Q: What surface does this minibinder cover on its target, an exonuclease from Thermococcus?

Target sequence: MIIVVYHNINATRKLEEFAKIAFGFDVDLLVISKPTGTAAQMGVPEIHKEAFKRGKNVLIVGDLPDAIEVVQPDKIYTITKFGKPTNWEELREKLKEKKVMFIFGGTEPGLGKKEIEMGTPINIKWEIGELGELAILLHELKR

Starting binder, 65 residues: MKEKRLEYLDKLIKAVEEDKPTVEILRDFFKDFGLKIPAFLFDAPDKDLKEYAIKQFKFYKKLVQ

Co-folded model of the target and the binder:
């Protein structure tokens, strides 16, 4: 089971593009944690509607501890340039039997030190922003 | 704790199947799990909400197992 978390996002356009990628790759669950600003006011209602229309799964929670409590993941990874390189074959094997949560931060203010430490930090090699990192992650997990 | 969540979700599915008010069932589900209530609950046709509710509760059962 692939669970993707987008944490602390304030921009509607980025939230909608992130959801588009997650739904397009058919992730098992998208979780939006601590949305603020226009992302909360405009983006969340829109991605709720999109998920409803397309039969996709999305949940909105107040903070990362709430996401972890609801999902009860077997393994948590935090996406950060400070993490270790990802072993894709190991992850694909793990996903056959386990619920694996991947936590992404918004560009600003993004994942802080406390959030990074909530999981095993891994990197996507290239510093291309979370939209590109999500696309690479999901492509590699589902190949 | 898994057994209690699974029993609760089975009760919610049964309530939808017995034609109890689907909007109220979904509202209680989102509230009880600390989830943001979707705005579309108040605008979507009841038939679509029933289908949505059954799919959502079945998915959540899979998630908590």
């Amino acid at each position: 089971m692939i669970i993707v978390v987008y944490h602390n996002i304030n921009a509607t356009r980025k939230l909608e593009e992130f959801a588009k990628i997650a739904f397009g790759f058919d992730v098992d669950l998208l979780v939006i944690s601590k949305p603020t600003g226009t992302a909360a006011q405009m983006g969340v209602p829109e991605i709720h509607k999109e998920a409803f229309k397309r039969g996709k799964n999305v949940l909105i929670v107040g903070d990362l501890p709430d996401a972890i409590e609801v999902v009860q993941p077997d393994k948590i990874y935090t996406i950060t340039k400070f993490g270790k390189p990802t072993n894709w074959e190991e992850l694909r094997e793990k996903l056959k039997e386990k619920k694996v949560m991947f936590i992404f931060g918004g560009t600003e203010p993004g994942l802080g030190k406390k959030e990074i430490e909530m999981g095993t930090p891994i990197n996507i090699k290239w510093e291309i922003g979370e939209l590109g990192e999500l696309a690479i992650l999901l492509h590699e997990l589902k190949r | 704790m898994k057994e209690k969540r699974l029993e609760y979700l089975d009760k919610l599915i049964k309530a939808v199947e017995e034609d109890k008010p689907t909007v109220e069932i979904l509202r209680d589900f989102f509230k009880d799990f600390g989830l943001k209530i979707p705005a579309f609950l108040f605008d979507a046709p009841d038939k679509d909400l029933k289908e949505y509710a059954i799919k959502q509760f079945k998915f959540y059962k899979k998630l908590v197992q």

A: It covers a helix bearing target His48 and Phe52, a strand containing Leu59 and Ile60, and a hydrophobic patch around Leu29, Val70 and Val71. All structures and binding effects here are computed, and confirming them would take experiments.

Q: How would you characterise the first step, p.Tyr52Phe/p.Lys55Gln/p.Gln56Ile?

A: Predicted binding is impaired. In binder helix 4, position 52 still meets target Phe52, Gln55 reaches target Gly55, and position 56 loses a faint touch on target Asn57. These contacts don't explain the decline. The start remains the reference, meaning the best design so far.

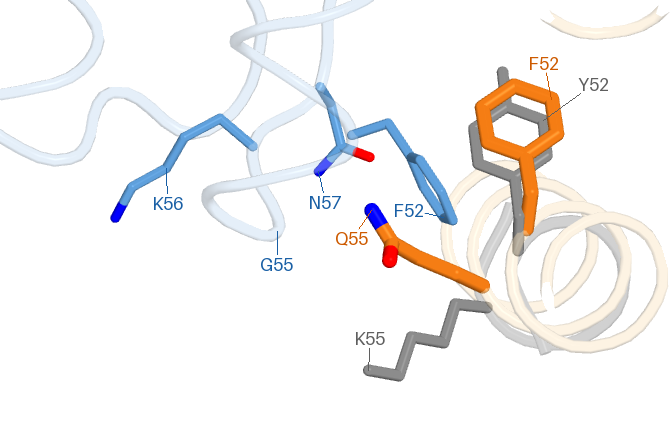
Binder p.Lys55Gln and p.Tyr52Phe near target Phe52, Gly55 and Asn57, with old side chains gray, new ones orange and target residues blue. Throughout, dashed lines are the polar contacts of just the one model drawn; only those that persist from model to model count as bonds in the text.

Q: Can p.Arg5Lys/p.Phe40Ile out-bind the reference?

A: No, it is predicted to fall far short. Binder position 5, in helix 1, loses its salt bridge to target Glu69. In helix 3, Ile40 meets target Lys49, whereas the aromatic ring lay against His48 and Phe52. Binder Lys36 also loses its backbone hydrogen bond to target Ile60.

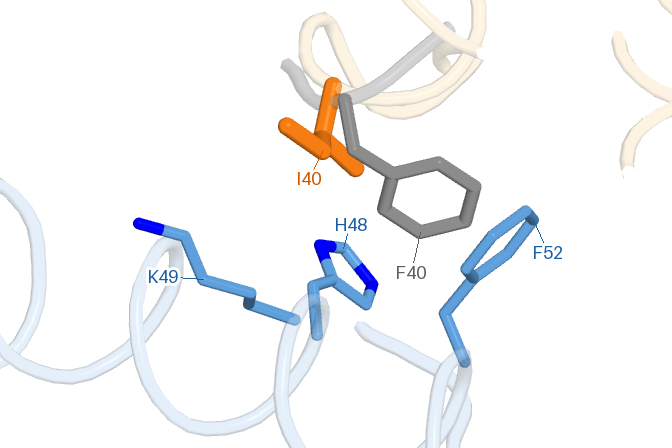
Binder p.Phe40Ile with target His48, Lys49 and Phe52.

Q: True or false: p.Phe33Tyr/p.Phe40Leu/p.Phe59Leu binds less tightly than the reference.

A: True, far less tightly in the prediction. Binder position 33 still grazes target Val70, and Leu40 keeps the old ring's partners. In helix 4, however, the smaller Leu59 retains target Asn57 but loses Asp28 and Leu29. The salt bridge and the bond to target Ile60 also disappear.

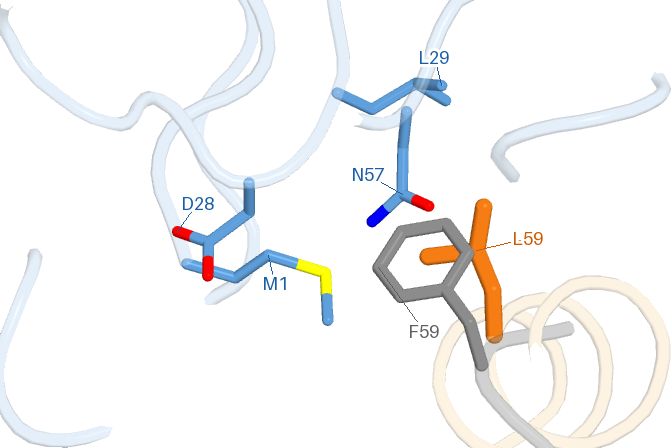
Binder p.Phe59Leu with target Asp28, Leu29 and Asn57.

Q: Is p.Arg5Glu/p.Ala39Ser/p.Phe40Glu an upgrade?

A: No, more of a predicted sidegrade, so the reference stays. The salt bridge goes, and binder Ser39 makes no lasting contact. Binder Glu40 leaves target Phe52 but hydrogen-bonds to His48, while binder Leu41 now covers target His48, Lys49 and Phe52, perhaps compensating for the missing ring.

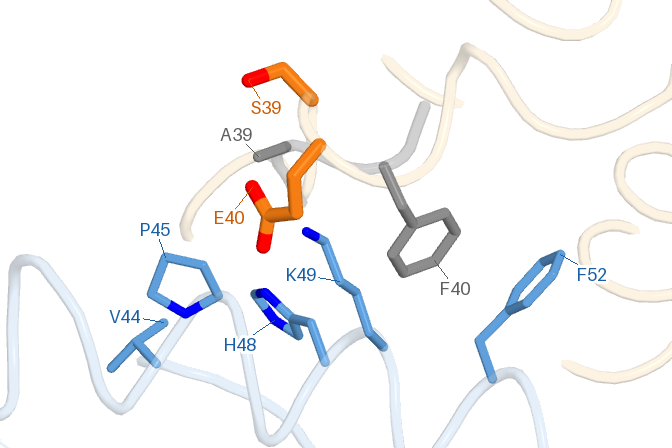
Binder p.Phe40Glu and p.Ala39Ser with target Pro45, His48, Lys49 and Phe52.

Q: True or false: p.Arg5Lys/p.Leu41Ile/p.Gln56Ile would cost some binding.

A: False; it gains predicted binding and becomes the reference. Binder Lys5 only brushes target Glu69, where arginine forms a salt bridge, and neither new isoleucine steadily engages the target. The contacts leave this gain unexplained.

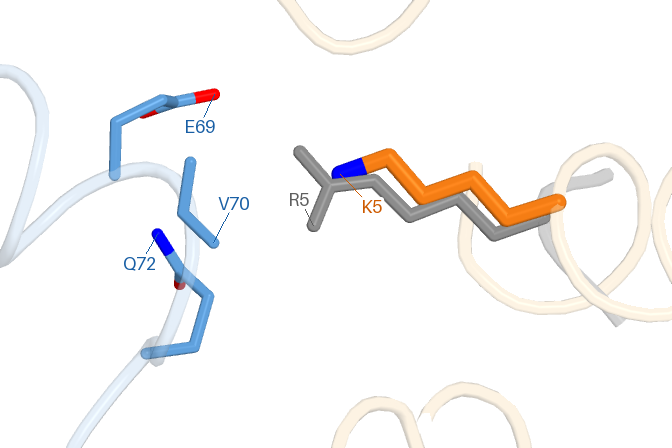
Binder p.Arg5Lys with target Glu69, Val70 and Gln72.

Q: What is the outcome of p.Lys36Met/p.Pro38Thr/p.Leu63Thr?

A: Greatly impaired binding, as modelled. In the reference, binder loop residue Lys36 contacts target Val44 and Ile60, nearby Pro38 rests on target His48, and helix 4's Leu63 meets target Val71 and Lys99. The variant cannot be placed reliably, so its contacts are unknown. Losing proline's rigidity or leucine's hydrophobic bulk may contribute.

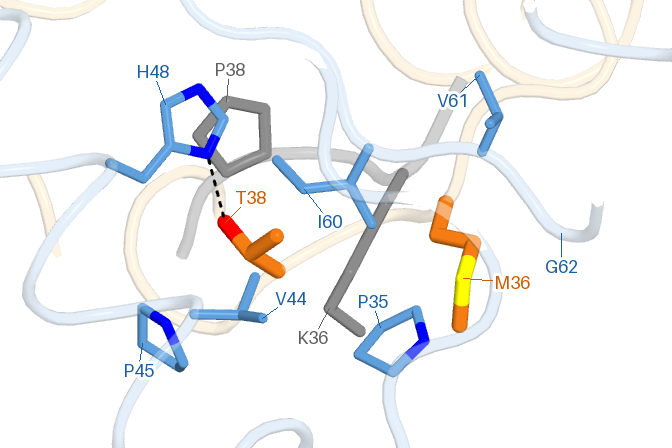
Binder p.Lys36Met and p.Pro38Thr with target Val44, His48 and Ile60.

Q: Can p.Asp32Ser/p.Tyr52Phe out-bind the reference?

A: Yes, it is predicted to, and both mutations carry forward. Binder position 32, in helix 2, has no stable target partner before or after. Binder position 52 sheds its hydroxyl and stays against target Phe52. A less polar ring may suit that neighbour, though the same mutation belongs to the weaker variant in the first step.

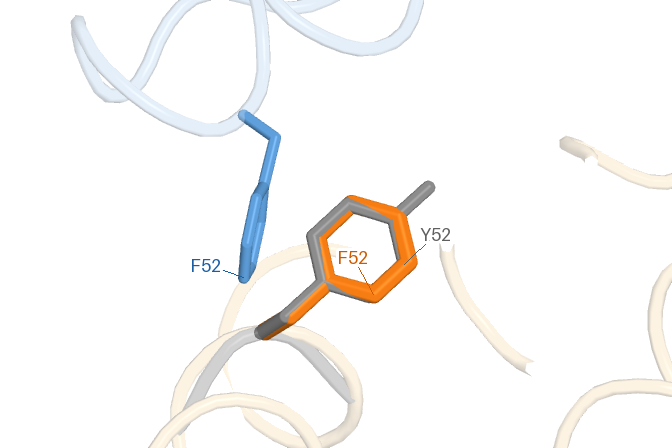
Binder p.Tyr52Phe with target Phe52.

Q: True or false: p.Ala39Ser/p.Asp43Glu binds less tightly than the reference.

A: False; computed binding is roughly equal, and neither mutation is kept. In binder helix 3, position 39 trades a glancing contact with target His48 for one with Pro45, while position 43 remains unengaged.

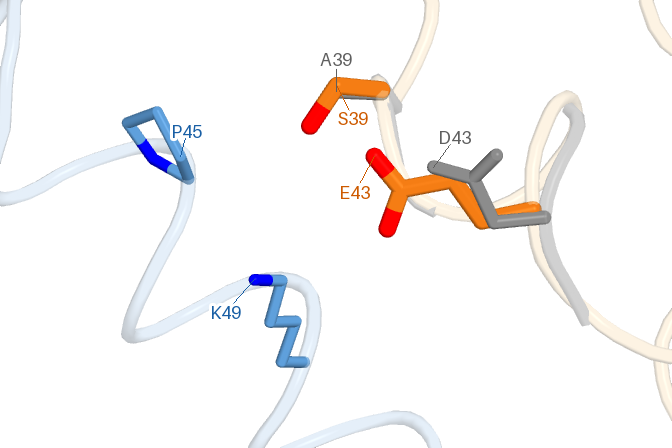
Binder p.Ala39Ser and p.Asp43Glu with target Pro45 and Lys49.

Q: Is p.Ala44Leu/p.Lys55Gln an upgrade?

A: No, a large predicted downgrade. Binder loop position 44 still touches target Phe52, and Gln55 adds a hydrogen bond to the backbone of target Lys56. Yet binder Lys36 loses target Val44 and Ile60, backbone bond included. The bulkier leucine may shift how the binder sits.

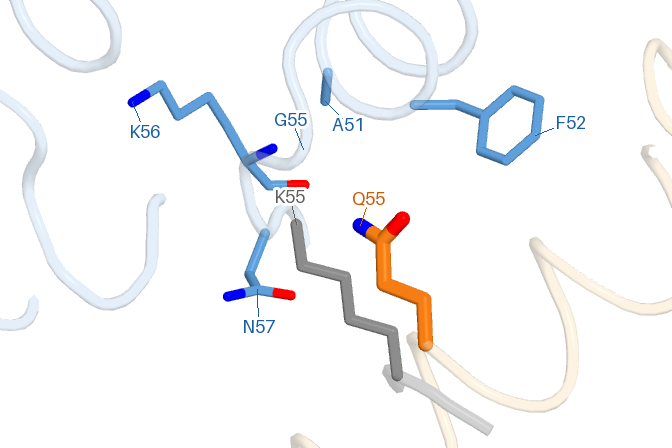
Binder p.Lys55Gln with target Gly55, Lys56 and Asn57.

Q: True or false: p.Phe33Ile/p.Ala44Ile would cost some binding.

A: True, much predicted binding is lost. Binder Ile33, in helix 2, presses more closely on target Val70, and Ile44 keeps target Phe52. But binder Leu35 loses that valine, and the backbone bond to target Ile60 breaks. Bulk at position 44 is again a suspect, though never tested alone.

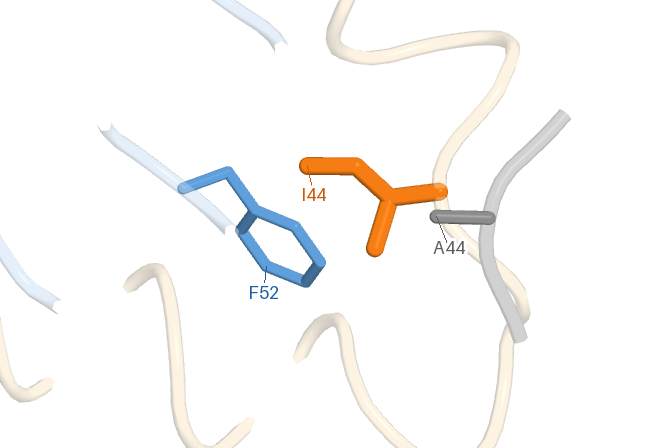
Binder p.Ala44Ile with target Phe52.

Q: Characterise the outcome of p.Leu35Ile/p.Phe40Trp/p.Phe52Tyr.

A: Modelled binding is severely impaired. Binder loop position 35 keeps target Leu59 and Val70, Trp40 loses target Lys49, and Tyr52 keeps target Phe52. Binder Lys36 leaves target Val44, while binder Tyr60 gains a hydrogen bond to target Val70's backbone. Such modest shifts hardly account for so large a drop.

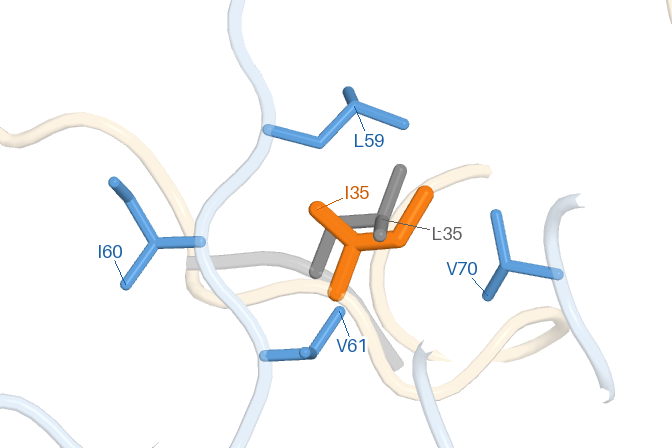
Binder p.Leu35Ile with target Leu59, Ile60 and Val70.

Q: Can p.Lys36Glu/p.Tyr60Met out-bind the reference?

A: Yes, by prediction it can, and it becomes the reference. Binder Glu36 gives up target Val44 but keeps the bond to Ile60, which as a backbone interaction can survive a charge reversal. In helix 4, Met60 only skims target Leu59 and Val70, whereas tyrosine rests on the valine. Binder Glu51 gains target Phe52. Neither mutation can be credited separately.

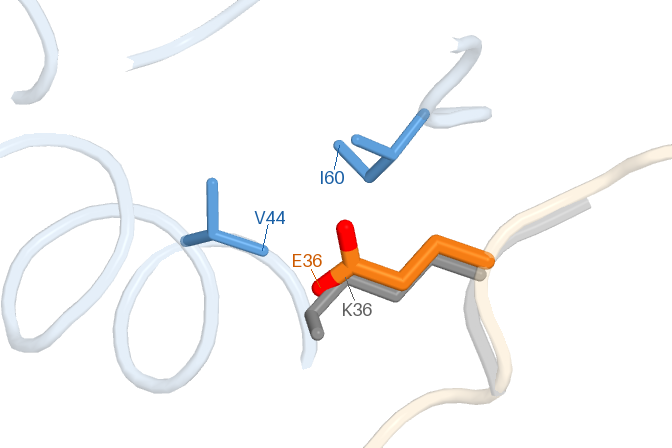
Binder p.Lys36Glu with target Val44 and Ile60.

Q: True or false: p.Phe40Leu/p.Lys55Gln binds less tightly than the reference.

A: True, it is expected to bind less tightly. Binder Leu40 retains target His48, Lys49 and Phe52, and Gln55 adds hydrogen bonds to target Gly55 and Asn57. Leucine may fit less well than a flat ring, or the new bonds may not repay the cost of displacing water.

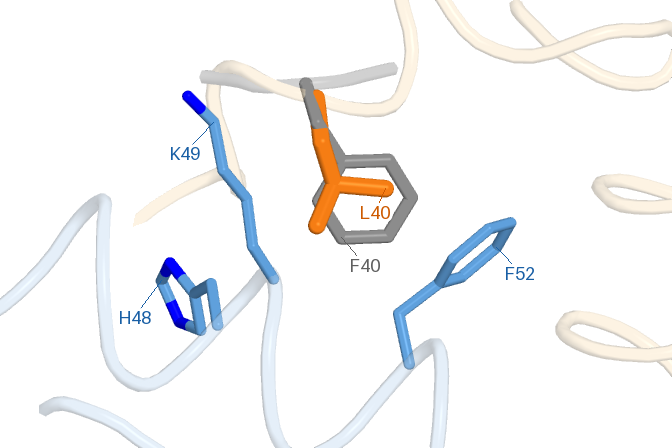
Binder p.Phe40Leu with target His48, Lys49 and Phe52.

Q: Is p.Asp43Glu/p.Glu51Lys an upgrade?

A: No, a computed sidegrade that is not retained. Binder position 43 stays unengaged, and position 51, in helix 4, loses target Phe52. Binder Ala44 picks up that ring and Lys55 bonds to target Gly55's backbone, possibly balancing the loss.

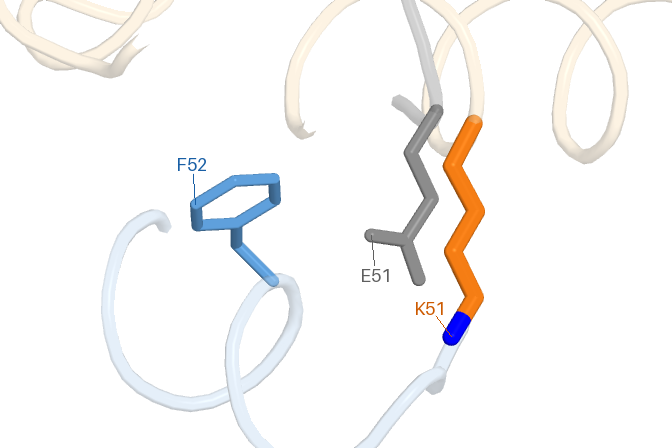
Binder p.Glu51Lys with target Phe52.

Q: True or false: p.Gly34Tyr/p.Pro38His/p.Phe59Asn would cost some binding.

A: True, and the predicted loss is large. In the reference, binder Gly34 grazes target Ile60 and Val61, Pro38 meets target His48, and Phe59 covers target Asp28, Leu29 and Asn57. No trustworthy arrangement emerges for the variant. Replacing glycine and proline could reshape the loop, while asparagine removes a hydrophobic ring.

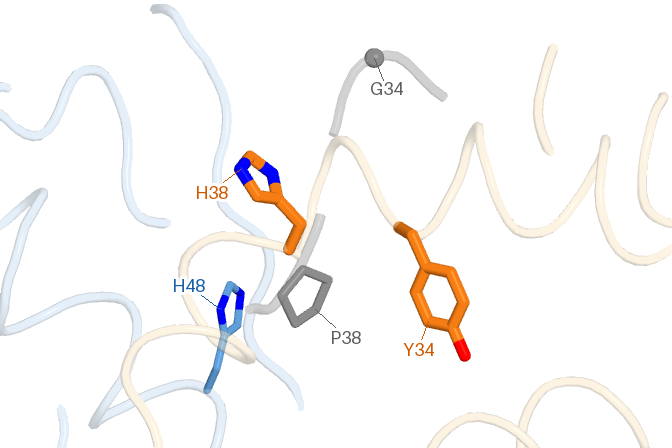
Binder p.Pro38His and p.Gly34Tyr near target His48, with the variant overlaid on the reference's pose.

Q: How would you characterise p.Lys4Glu/p.Lys11Glu/p.Phe30Tyr?

A: Predicted binding is essentially unchanged, and the reference stands. These positions in binder helices 1 and 2 have no persistent target contact in either form, which probably explains the tolerance.

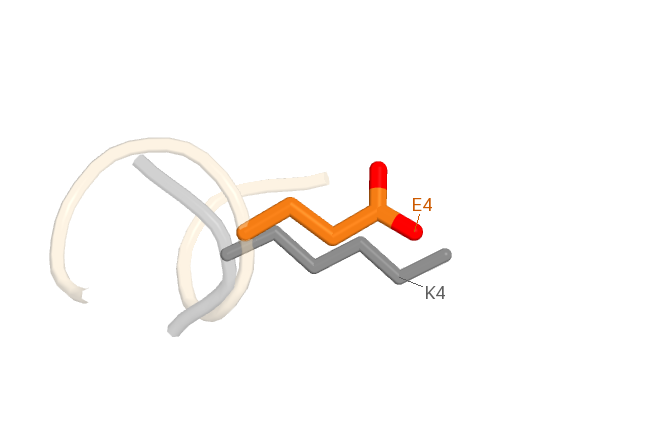
Binder p.Lys4Glu, with no target residue near enough to draw.

Q: Can p.Pro38His/p.Phe40Thr out-bind the reference?

A: No, its modelled binding falls far short. Binder position 38 moves from target His48 to Pro45. The small Thr40 merely brushes that proline, giving up target His48, Lys49 and Phe52, and binder Glu51 also loses target Phe52. Uncovering this helix face plausibly causes the drop.

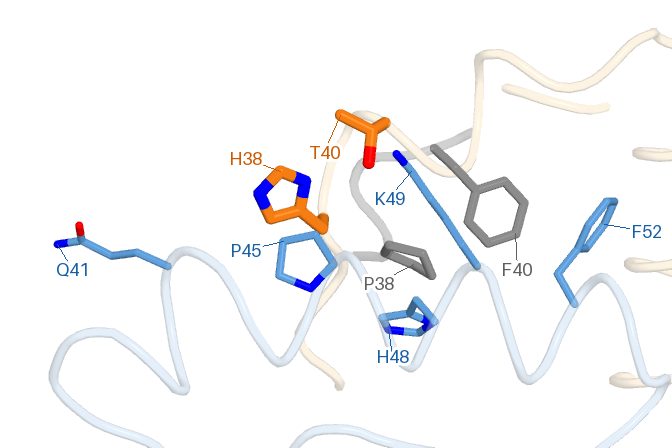
Binder p.Phe40Thr and p.Pro38His with target Pro45, His48, Lys49 and Phe52.

Q: Which design comes out best overall?

A: The one carrying p.Arg5Lys/p.Asp32Ser/p.Lys36Glu/p.Leu41Ile/p.Tyr52Phe/p.Gln56Ile/p.Tyr60Met. It is predicted to bind far better than the start, with a confidently modelled interface.

Its sequence: MKEKKLEYLDKLIKAVEEDKPTVEILRDFFKSFGLEIPAFIFDAPDKDLKEFAIKIFKFMKKLVQ

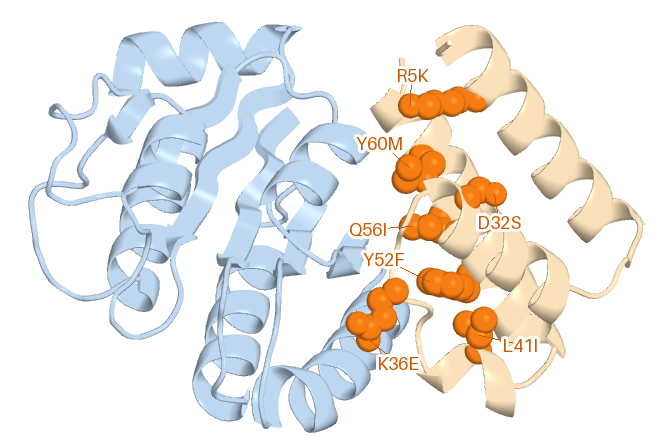
The final complex, with the target pale blue, the binder pale orange and side chains that differ from the start as orange spheres.

Q: What does this target want from a binder?

A: The predictions favor a binder loop that sets hydrophobic Leu35 against target Leu59 and Val70, rigid Pro38 against target His48, and the backbone of position 36, glutamate in the best design, against target Ile60. Every variant seen to lose that backbone hydrogen bond fares far worse.

On the target helix, they favor binder Phe40 across target His48, Lys49 and Phe52, although glutamate ties in one combination, and an aromatic binder residue 52 against target Phe52. Further along, binder Phe59 supplies a broad hydrophobic ring for target Leu29, and binder Leu63 covers target Val71 while its backbone bonds to target Lys99.

They argue against replacing binder Pro38 or Phe59, enlarging Ala44, or putting isoleucine, leucine, threonine or tryptophan at position 40. Binder Gln55 likewise appears only in variants predicted to be weaker, despite its added contacts. Because every step combines mutations, these preferences remain inferences, but together they favor preserving the loop's backbone pairing and the aromatic packing over collecting extra hydrogen bonds.